# Reading a nanobody interface on a DUF6973 protein

The surface covered by this binder is part helix and part loop. Its helical portion presents several glutamates, a tyrosine and an asparagine, while the neighbouring loops expose a valine, a leucine and a second tyrosine among polar groups. It belongs to a DUF6973 domain-containing protein from Flavobacteriaceae, and the sequence used may represent just one domain.

Target sequence: MQHLPFILPTYRATKSCMIVSTANFGRAHYKNGPANAFRHAYWNYAIAKACEKYSTNTKKIVSWTKDITDWHEFAFPNRELAKVMDCHNNLVGLVTYQEQSFSTSEEAINYFLELAENSVKIKHSNETKNLKYSLVHITASDER

The binder was a nanobody (VHH) of 112 residues.

Starting sequence: EVQLVESGGGLVQAGGSLRLSCVASGIIVSKTVIAWYRQPPGNERDWVATITRHRIDYADSVKGRFTVSRDNAKNTLYLQMNSLEPEDTATYYCWDGKNDIWGQGTLVTVSS

The two are predicted to dock like this:
């Protein structure tokens, strides 16, 4: 199977992403706020980075990562705006993987933490198209 | 409170240049998401450029002609507009994406 080598690093990166997200945000990353934006972006970055152990083909790694995270958004239906938010933040993570270099995982985590701190609240699906390098969210902390 | 004040608009002939300023208070320009938008007369706001701490992104219609920069000491964002065309005529706004705050706008008129 051509994608079998990517299954294990995808699983490990997903678990690591959940641990990192909980360590930084507690349970807030399960809501639709900035913490969730961090989790989605870092998740895509971490999967793609972990797959580098098994392939030097960046295009295959990005395609695999996008397929897996898109499938997740399809398999777990949500309100349209939340789906747009999650797909956008997934894409920011992939764009970061393709365009940025970090010396350590800690540097990457800190980069995404800063993006989450400055994430943009959206109210409509069309508001993400001009935010290629920014994370987005839909719930303020007072909405719980 | 966050406030954004644009200035530098005016009348300029096609092919000319202008530099717009957006002076910010209540935020740190170098650490946030700020964008330039413009509203042509009688039309909706169009995106021009977004600047974050790390990256700048431009609308295709202004790439190569417009440049965003900032002066951290003055907490000010700039939009340098070169090779201006009549289609660039609009009121230009800066926008704080984190807090959803708009400036008052500055009018740019490009005459042929």
């Amino acid at each position: 199977m051509q994608h079998l080598p990517f299954i294990l690093p995808t699983y490990r990166a997903t678990k690591s992403c959940m641990i990192v997200s909980t360590a930084n945000f507690g349970r807030a990353h399960y809501k639709n706020g900035p913490a969730n934006a961090f989790r989605h972006a870092y998740w895509n970055y971490a999967i793609a980075k972990a797959c580098e152990k098994y392939s030097t083909n960046t295009k295959k790694i990005v395609s695999w990562t996008k397929d897996i995270t898109d499938w997740h958004e399809f398999a777990f239906p949500n309100r349209e705006l939340a789906k747009v938010m999650d797909c956008h933040n997934n894409l920011v993570g992939l764009v970061t993987y393709q365009e940025q270099s970090f010396s350590t995982s800690e540097e990457a985590i800190n980069y995404f933490l800063e993006l989450a701190e400055n994430s943009v609240k959206i109210k409509h699906s069309n508001e993400t198209k001009n935010l290629k390098y920014s994370l987005v969210h839909i719930t303020a902390s007072d909405e719980r | 409170e966050v406030q954004l004040v644009e200035s530098g608009g005016g009348l300029v002939q096609a092919g000319g240049s202008l530099r717009l300023s957006c002076v910010a208070s209540g935020i740190i320009v170098s650490k946030t998401v700020i964008a330039w938008y413009r509203q042509p007369p009688g039309n909706e706001r169009d995106w021009v450029a977004t600047i974050t701490r790390h990256r700048i992104d431009y609308a295709d219609s202004v790439k190569g002609r417009f440049t965003v920069s900032r002066d951290n000491a003055k907490n000010t964002l700039y939009l340098q507009m070169n090779s201006l065309e009549p289609e660039d005529t609009a009121t230009y706004y800066c926008w704080d994406g984190k807090n959803d705050i708009w400036g008052q706008g500055t009018l740019v008129t490009v005459s042929s």

Residues are numbered sequentially along each chain, with no antibody numbering scheme. Every structure and outcome here came from computational prediction, and none from an experiment.

At the start, the binder's CDR2 loop lay against the target's E99, Y111, E114, N130 and Y133, with framework residue W47 also resting on N130. CDR1 and CDR3 met the target's E117, N118 and V120. Each mutant was made from the working design, meaning the best one so far, and was compared with it.

## G97->Q

The first change put glutamine at the binder's G97, a CDR3 residue that only grazed the target's V120 and K121.

Predicted affinity fell, and the starting sequence remained the working design. The mutant could not be placed reliably on the target, so its contacts are unknown. Glycine has no side chain and permits backbone angles that other residues find costly. Glutamine may have crowded the interface or altered the loop's shape.

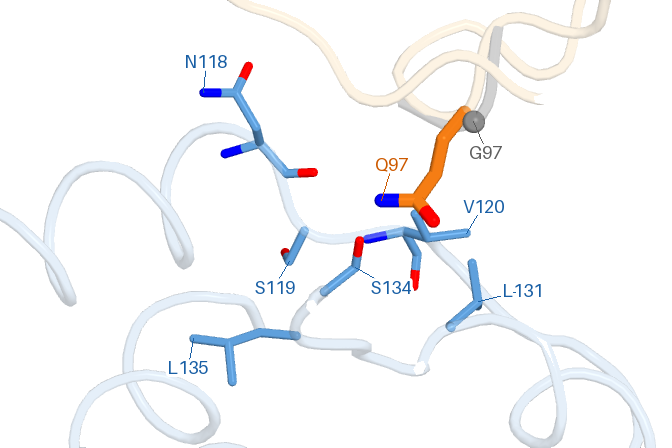
G97->Q overlaid on the earlier design's pose near the target's N118, V120 and L131, with the old side chain gray, the new one orange and target residues blue. These views use one predicted model apiece and draw its polar contacts as dashes; the text follows the consensus of the predictions, so the two can differ.

## G97->Y

The same glycine, at the edge of the target's V120 and K121, was next replaced by tyrosine.

The predicted effect was strongly negative, and the change was dropped. Again no dependable model of the complex emerged. An aromatic ring can pair well with valine, but it needs room, and glycine's light contact did not necessarily mean that there was a cavity to fill.

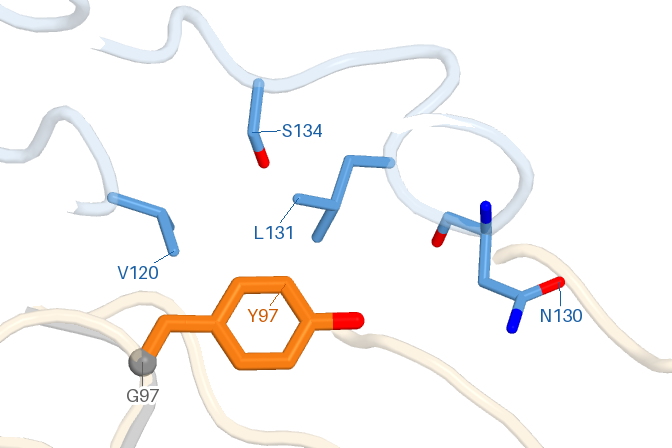
G97->Y overlaid on the earlier design's pose, beside the target's V120, N130, L131 and S134.

## R55->I

In CDR2, the binder's R55 lay against the target's E99 and Y133, forming a salt bridge with the first and a hydrogen bond with the second. This mutant carried isoleucine there.

It was expected to be a much weaker binder, so arginine stayed. Its binding geometry was too uncertain to interpret. Isoleucine's side chain can form neither polar bond, however, and leaving E99 without a positive partner is a plausible cause.

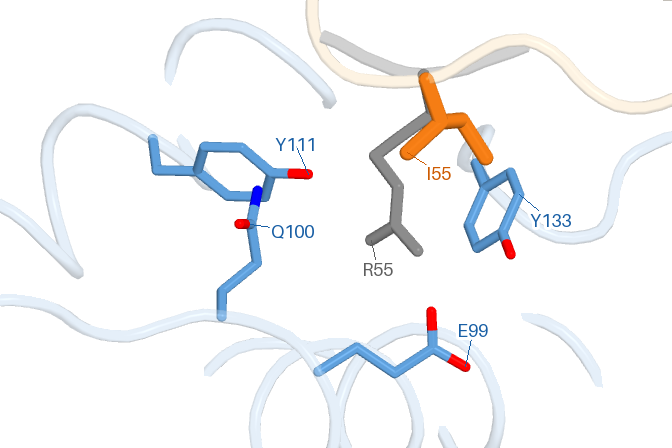
R55->I overlaid on the earlier design's pose, with the target's E99, Q100, Y111 and Y133.

## I34->M

The binder's I34, in CDR1, had no consistent contact with the target. It was exchanged for methionine, which is also hydrophobic but unbranched and more flexible.

Predicted affinity rose, and M34 entered the working design. Methionine made no consistent contact either. Elsewhere, the binder's T52 settled against the target's Y133, while the binder's K98 lost a hydrogen bond to the backbone of the target's E117. This position usually faces a nanobody's core, so a small repositioning of the loops is possible, but the contacts do not establish the cause.

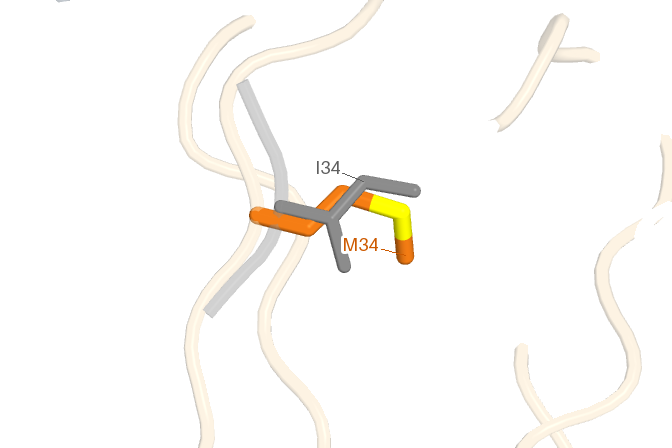
I34->M in close-up, with no target residue near enough to be drawn.

## R55->K

Lysine was tried in place of the binder's R55, the residue that paired with the target's E99 and hydrogen-bonded to Y133.

The predicted effect was positive, and K55 was carried forward alongside M34. Lysine kept the salt bridge to E99 and still rested on Y133, though without the hydrogen bond. That bond therefore appeared dispensable. Both basic residues offer a positive tip on a hydrocarbon stem, which suits a carboxylate next to an aromatic ring. The slimmer lysine may simply have fitted more easily.

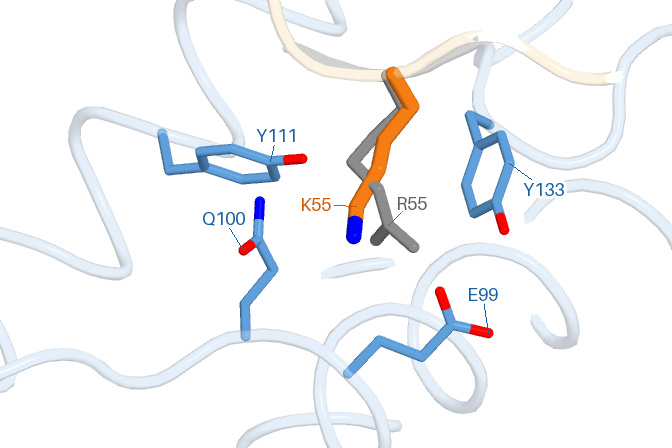
R55->K shown among the target's E99, Q100, Y111 and Y133.

## W95->I

At the base of CDR3, the binder's W95 now covered the target's V120 and L131. It was changed to isoleucine, a smaller hydrophobic residue.

Predicted affinity decreased, and tryptophan was retained. I95 had no lasting contact with the target, and the binder's V33 lost touch with the target's S134. The binder's K31 gained a backbone hydrogen bond to the target's N118, and K98 came to rest on that asparagine, but these gains did not compensate. Isoleucine probably lacked the reach to cover the two nonpolar side chains.

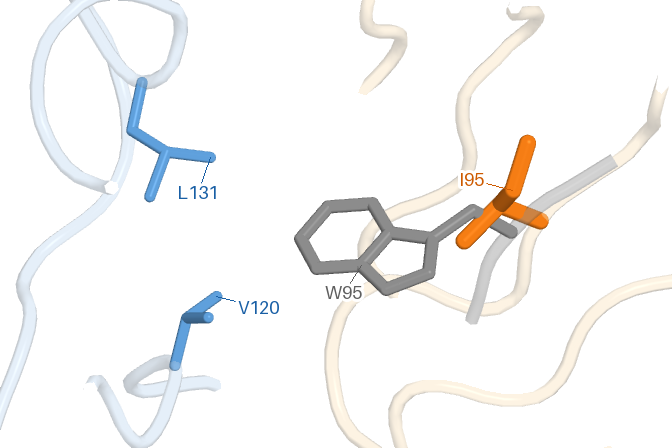
W95->I opposite the target's V120 and L131.

## W95->Q

Glutamine, polar and flexible, then replaced the same tryptophan over the target's V120 and L131.

This mutant was also expected to be a weaker binder and was set aside. Q95 held no stable contact, and the shifts at the binder's K31, V33 and K98 matched those seen with isoleucine. When a polar and a nonpolar replacement lose the same contacts, their shared feature is the likely explanation: both lacked tryptophan's broad ring surface.

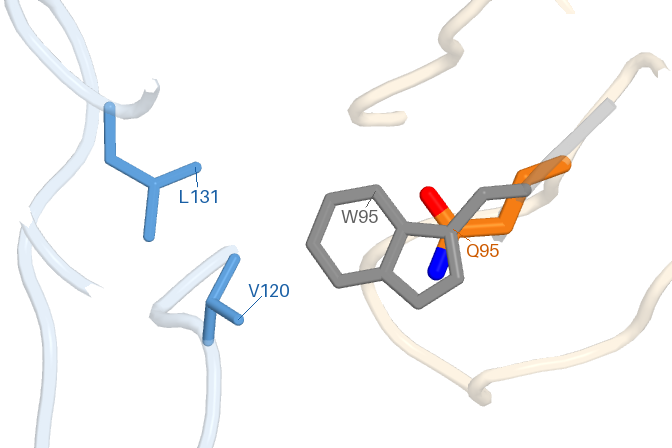
W95->Q with the target's V120 and L131 alongside.

## K55->L

The binder's K55 formed a salt bridge with the target's E99 and leaned on Y133. Leucine was substituted for it.

Predicted affinity fell sharply, leaving lysine in the working design. L55 still lay against Y133, but the salt bridge was gone. This helped separate the two roles of the position, since contact with the ring alone was not enough. Across arginine, lysine, isoleucine and leucine, the simplest inference is that a positive charge facing E99 mattered.

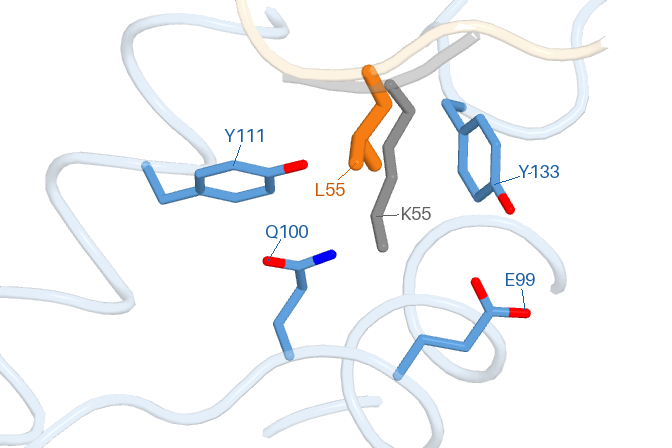
K55->L near the target's E99, Q100, Y111 and Y133.

## T52->S

The binder's T52, in CDR2, sat against the target's Y133. Changing it to serine kept the hydroxyl and removed one methyl group.

The predicted effect was large and negative, and serine was not adopted. The complex could not be modelled with confidence. The missing methyl may have supplied nonpolar contact with the tyrosine, or threonine's branching at the beta carbon may have steadied the loop.

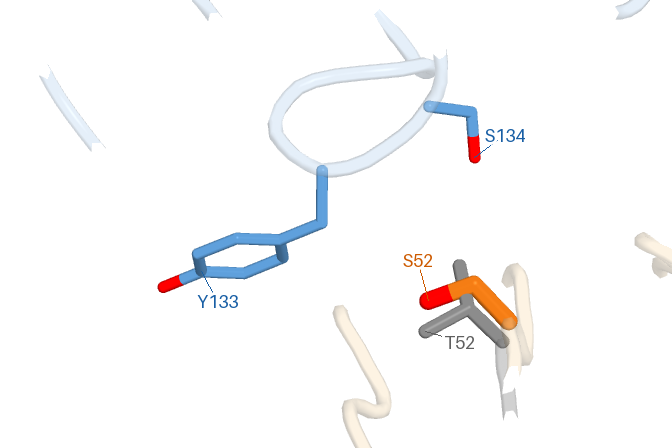
T52->S beside the target's Y133 and S134.

## K98->L

In CDR3, the binder's K98 by now only brushed the target's E117, N118 and S119. This mutant had leucine in its place.

It was expected to be a far weaker binder, and K98 stayed. No trustworthy pose was available to explain why. The neighbouring target residues are polar or acidic, so they may favor a flexible, charged side chain even without close contact.

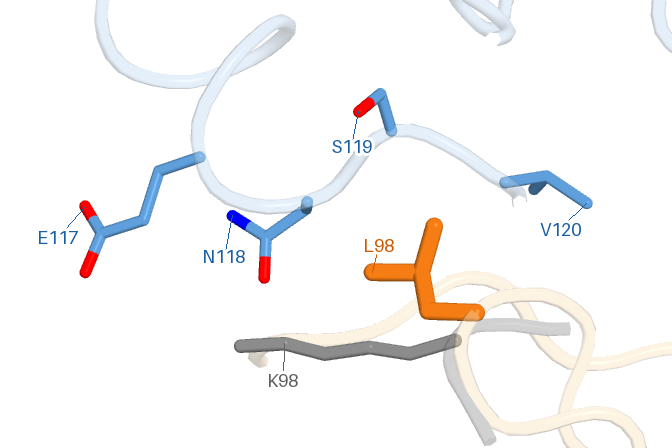
K98->L overlaid on the earlier design's pose, next to the target's E117, N118, S119 and V120.

## T52->V

Valine was introduced at the binder's T52, against the target's Y133. It has nearly the shape of threonine, with a methyl in place of the hydroxyl.

Predicted affinity increased greatly, and V52 joined M34 and K55 in the working design. Valine touched both Y133 and S134. The binder's R53 gained contact with the target's Y111 and a salt bridge to E114, while its neighbour H54 gave up contact with Y111 and a hydrogen bond to E114. The binder's K31 also formed its backbone hydrogen bond to N118.

Together with serine, this suggested that the site favored a branched, nonpolar shape and had little use for a hydroxyl, which is costly to bury without a partner. The neighbouring rearrangements may have contributed too.

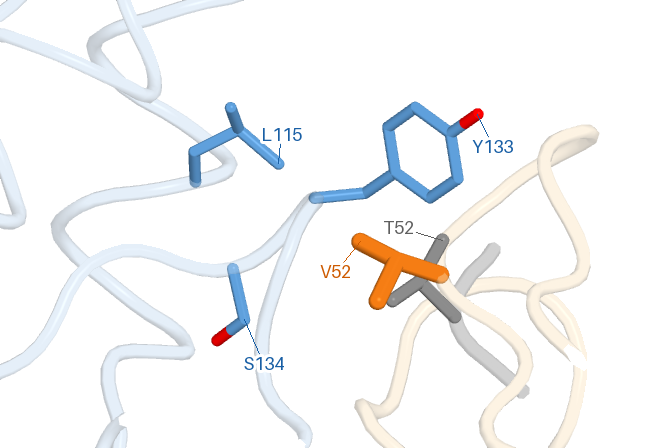
T52->V with the target's L115, Y133 and S134.

## G97->D

In the updated working design, the binder's G97 just skimmed the target's V120. It was changed to aspartate.

Predicted affinity dropped steeply, so glycine remained. The mutant had no well-defined placement on the target. A carboxylate is poorly matched to valine, but neutral replacements had also fared badly, so crowding or backbone strain seems a more general explanation than charge.

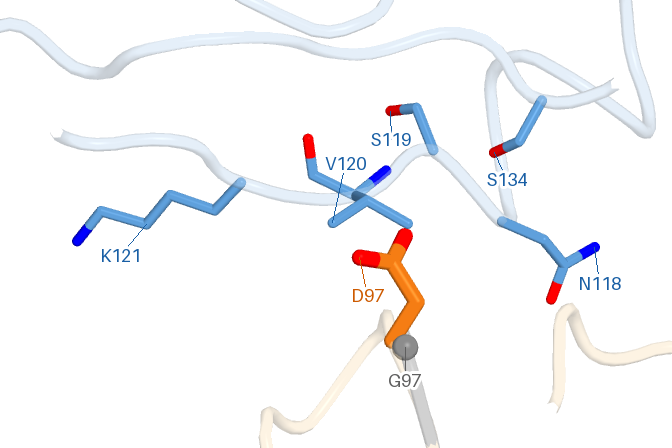
G97->D overlaid on the earlier design's pose, near the target's N118, S119, V120, K121 and S134.

## K98->Y

The binder's K98 now rested on the target's N118, and tyrosine was tried in its place.

The predicted effect was heavily negative, and the change was discarded. Y98 kept the contact with N118 and also reached R144, the last residue of the target sequence, touching it and forming a hydrogen bond. These added contacts do not explain the outcome, and a bond to a possibly mobile chain end may be worth little. Tyrosine and leucine both removed the positive charge near the target's E117, which is one possible common cause.

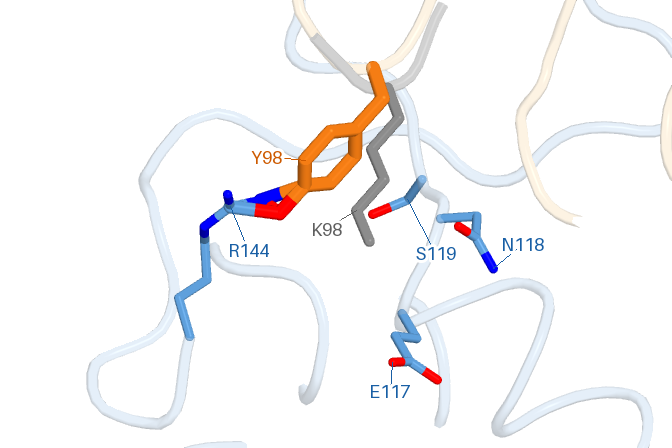
K98->Y beside the target's E117, N118, S119 and R144.

## K31->H

The binder's K31, in CDR1, hydrogen-bonded through its backbone to the target's N118. Histidine was substituted here.

Predicted affinity was essentially unchanged, and the working design kept lysine. H31 made the same bond. Because the main chain supplied this interaction, the side chain could probably vary as long as the loop held its shape.

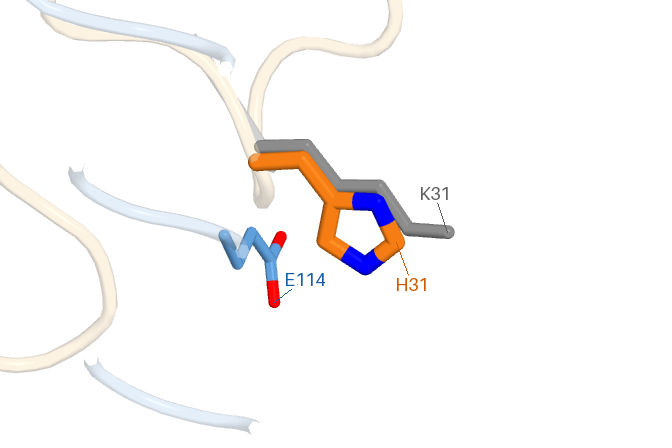
K31->H shown with the target's E114.

## V52->M

The binder's V52, nestled against the target's Y133 and S134, was replaced by the longer methionine.

The mutant was expected to be a much weaker binder, so valine was kept. Its pose was uncertain, but hydrophobicity alone evidently did not suffice. Serine, threonine, valine and methionine together point to a snug site that prefers a compact, beta-branched side chain, ideally a nonpolar one.

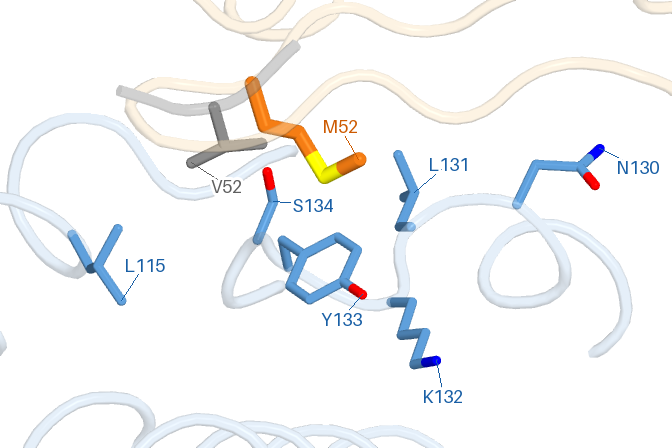
V52->M among the target's L115, L131, Y133 and S134.

## G97->R

Arginine, long and positively charged, was placed at the binder's G97, which had only marginal contact with the target's V120.

Predicted affinity decreased markedly, and the working design stood. The modelling did not settle on a credible complex. With both charges now disfavored, the likelier problem was having a sizeable side chain here at all.

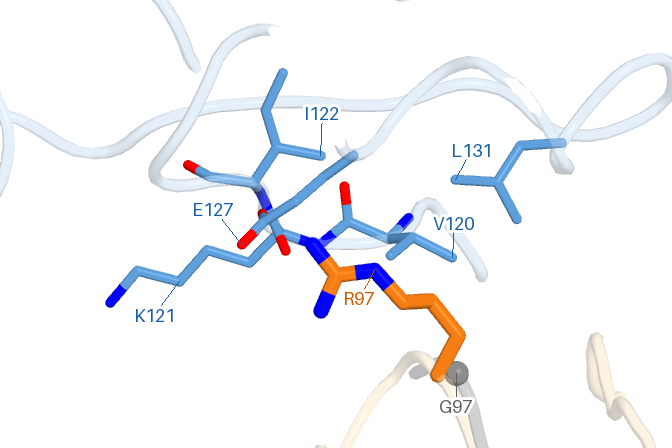
G97->R overlaid on the earlier design's pose, with the target's V120, K121, I122, E127 and L131.

## G97->Y revisited

Tyrosine again replaced the binder's G97 at the fringe of the target's V120, this time in the presence of M34, V52 and K55.

Predicted affinity fell a long way, and the change was rejected. Here the contacts could be read. Y97 lay on the target's V120 and L131, but the binder's W95 lost L131 and its K98 lost N118. The new ring apparently competed for surface that tryptophan already covered, supporting the idea that glycine left room for its neighbours.

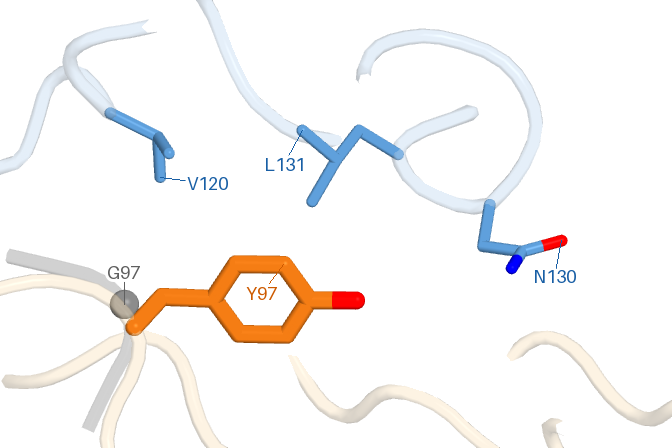
G97->Y next to the target's V120, N130 and L131.

## D57->P

The binder's D57, in CDR2, lay along the target's K132 and Y133. It was changed to proline.

The predicted effect was severely negative, and aspartate was preserved. No reliable binding arrangement was found. Proline restricts the backbone and lacks an amide hydrogen, and it also removed a negative charge near K132. This one substitution could not distinguish a structural cause from an electrostatic one.

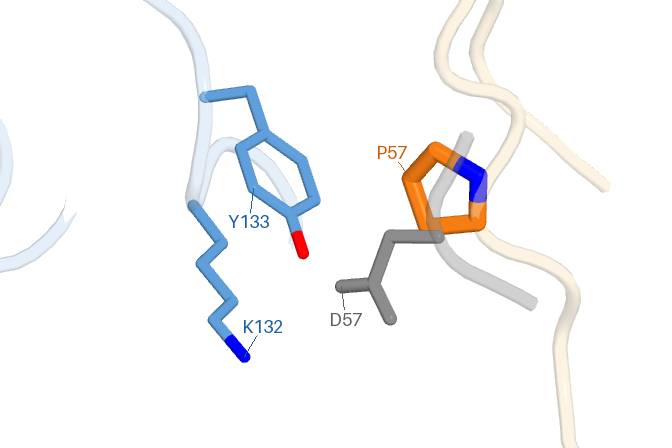
D57->P beside the target's K132 and Y133.

## What this target wants from a binder

The best design overall carried I34->M/T52->V/R55->K. It was expected to be a much stronger binder than the starting nanobody, and its interface was modelled with confidence.

Final sequence: EVQLVESGGGLVQAGGSLRLSCVASGIIVSKTVMAWYRQPPGNERDWVATIVRHKIDYADSVKGRFTVSRDNAKNTLYLQMNSLEPEDTATYYCWDGKNDIWGQGTLVTVSS

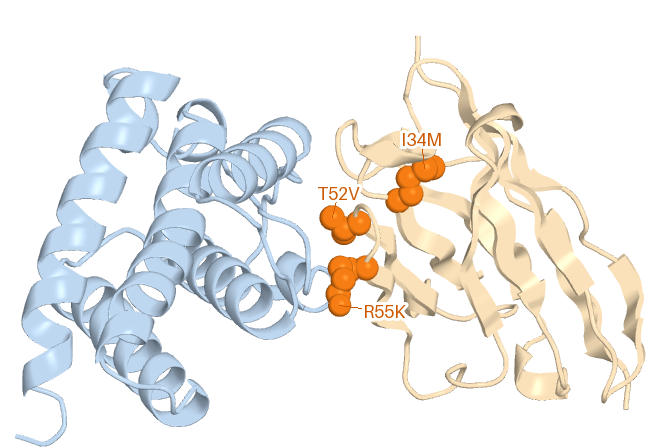
The whole final complex, with the target pale blue, the binder pale orange and the side chains that differ from the start as orange spheres.

The predictions favor a CDR2 fitted closely around the target's Y133. Binder position 52 did best with compact, nonpolar valine against Y133 and S134. Position 55 called for a positive charge facing E99, with lysine preferred to arginine. D57 lay along K132 and Y133, although only proline was tested against it.

In CDR3, the predictions favor tryptophan at 95 to cover the target's V120 and L131, glycine at 97, and lysine at 98 beside N118. In CDR1, methionine at 34 helped without steady target contact, and position 31 accepted lysine or histidine for its backbone bond to N118.

Several binder residues completed the modelled interface but were never varied. V33 touched the target's V120 and S134, W47 and T50 engaged N130, R53 met Y111 and paired with E114, and H54 hydrogen-bonded to Q100.

The predictions argue against uncharged hydrophobic residues at 55, smaller or longer side chains at 52, shrinking W95, adding bulk at 97, leucine or tyrosine at 98, and proline at 57. On this surface they favor small refinements of shape that preserve the charge pair with E99 and the tryptophan's cover of V120 and L131.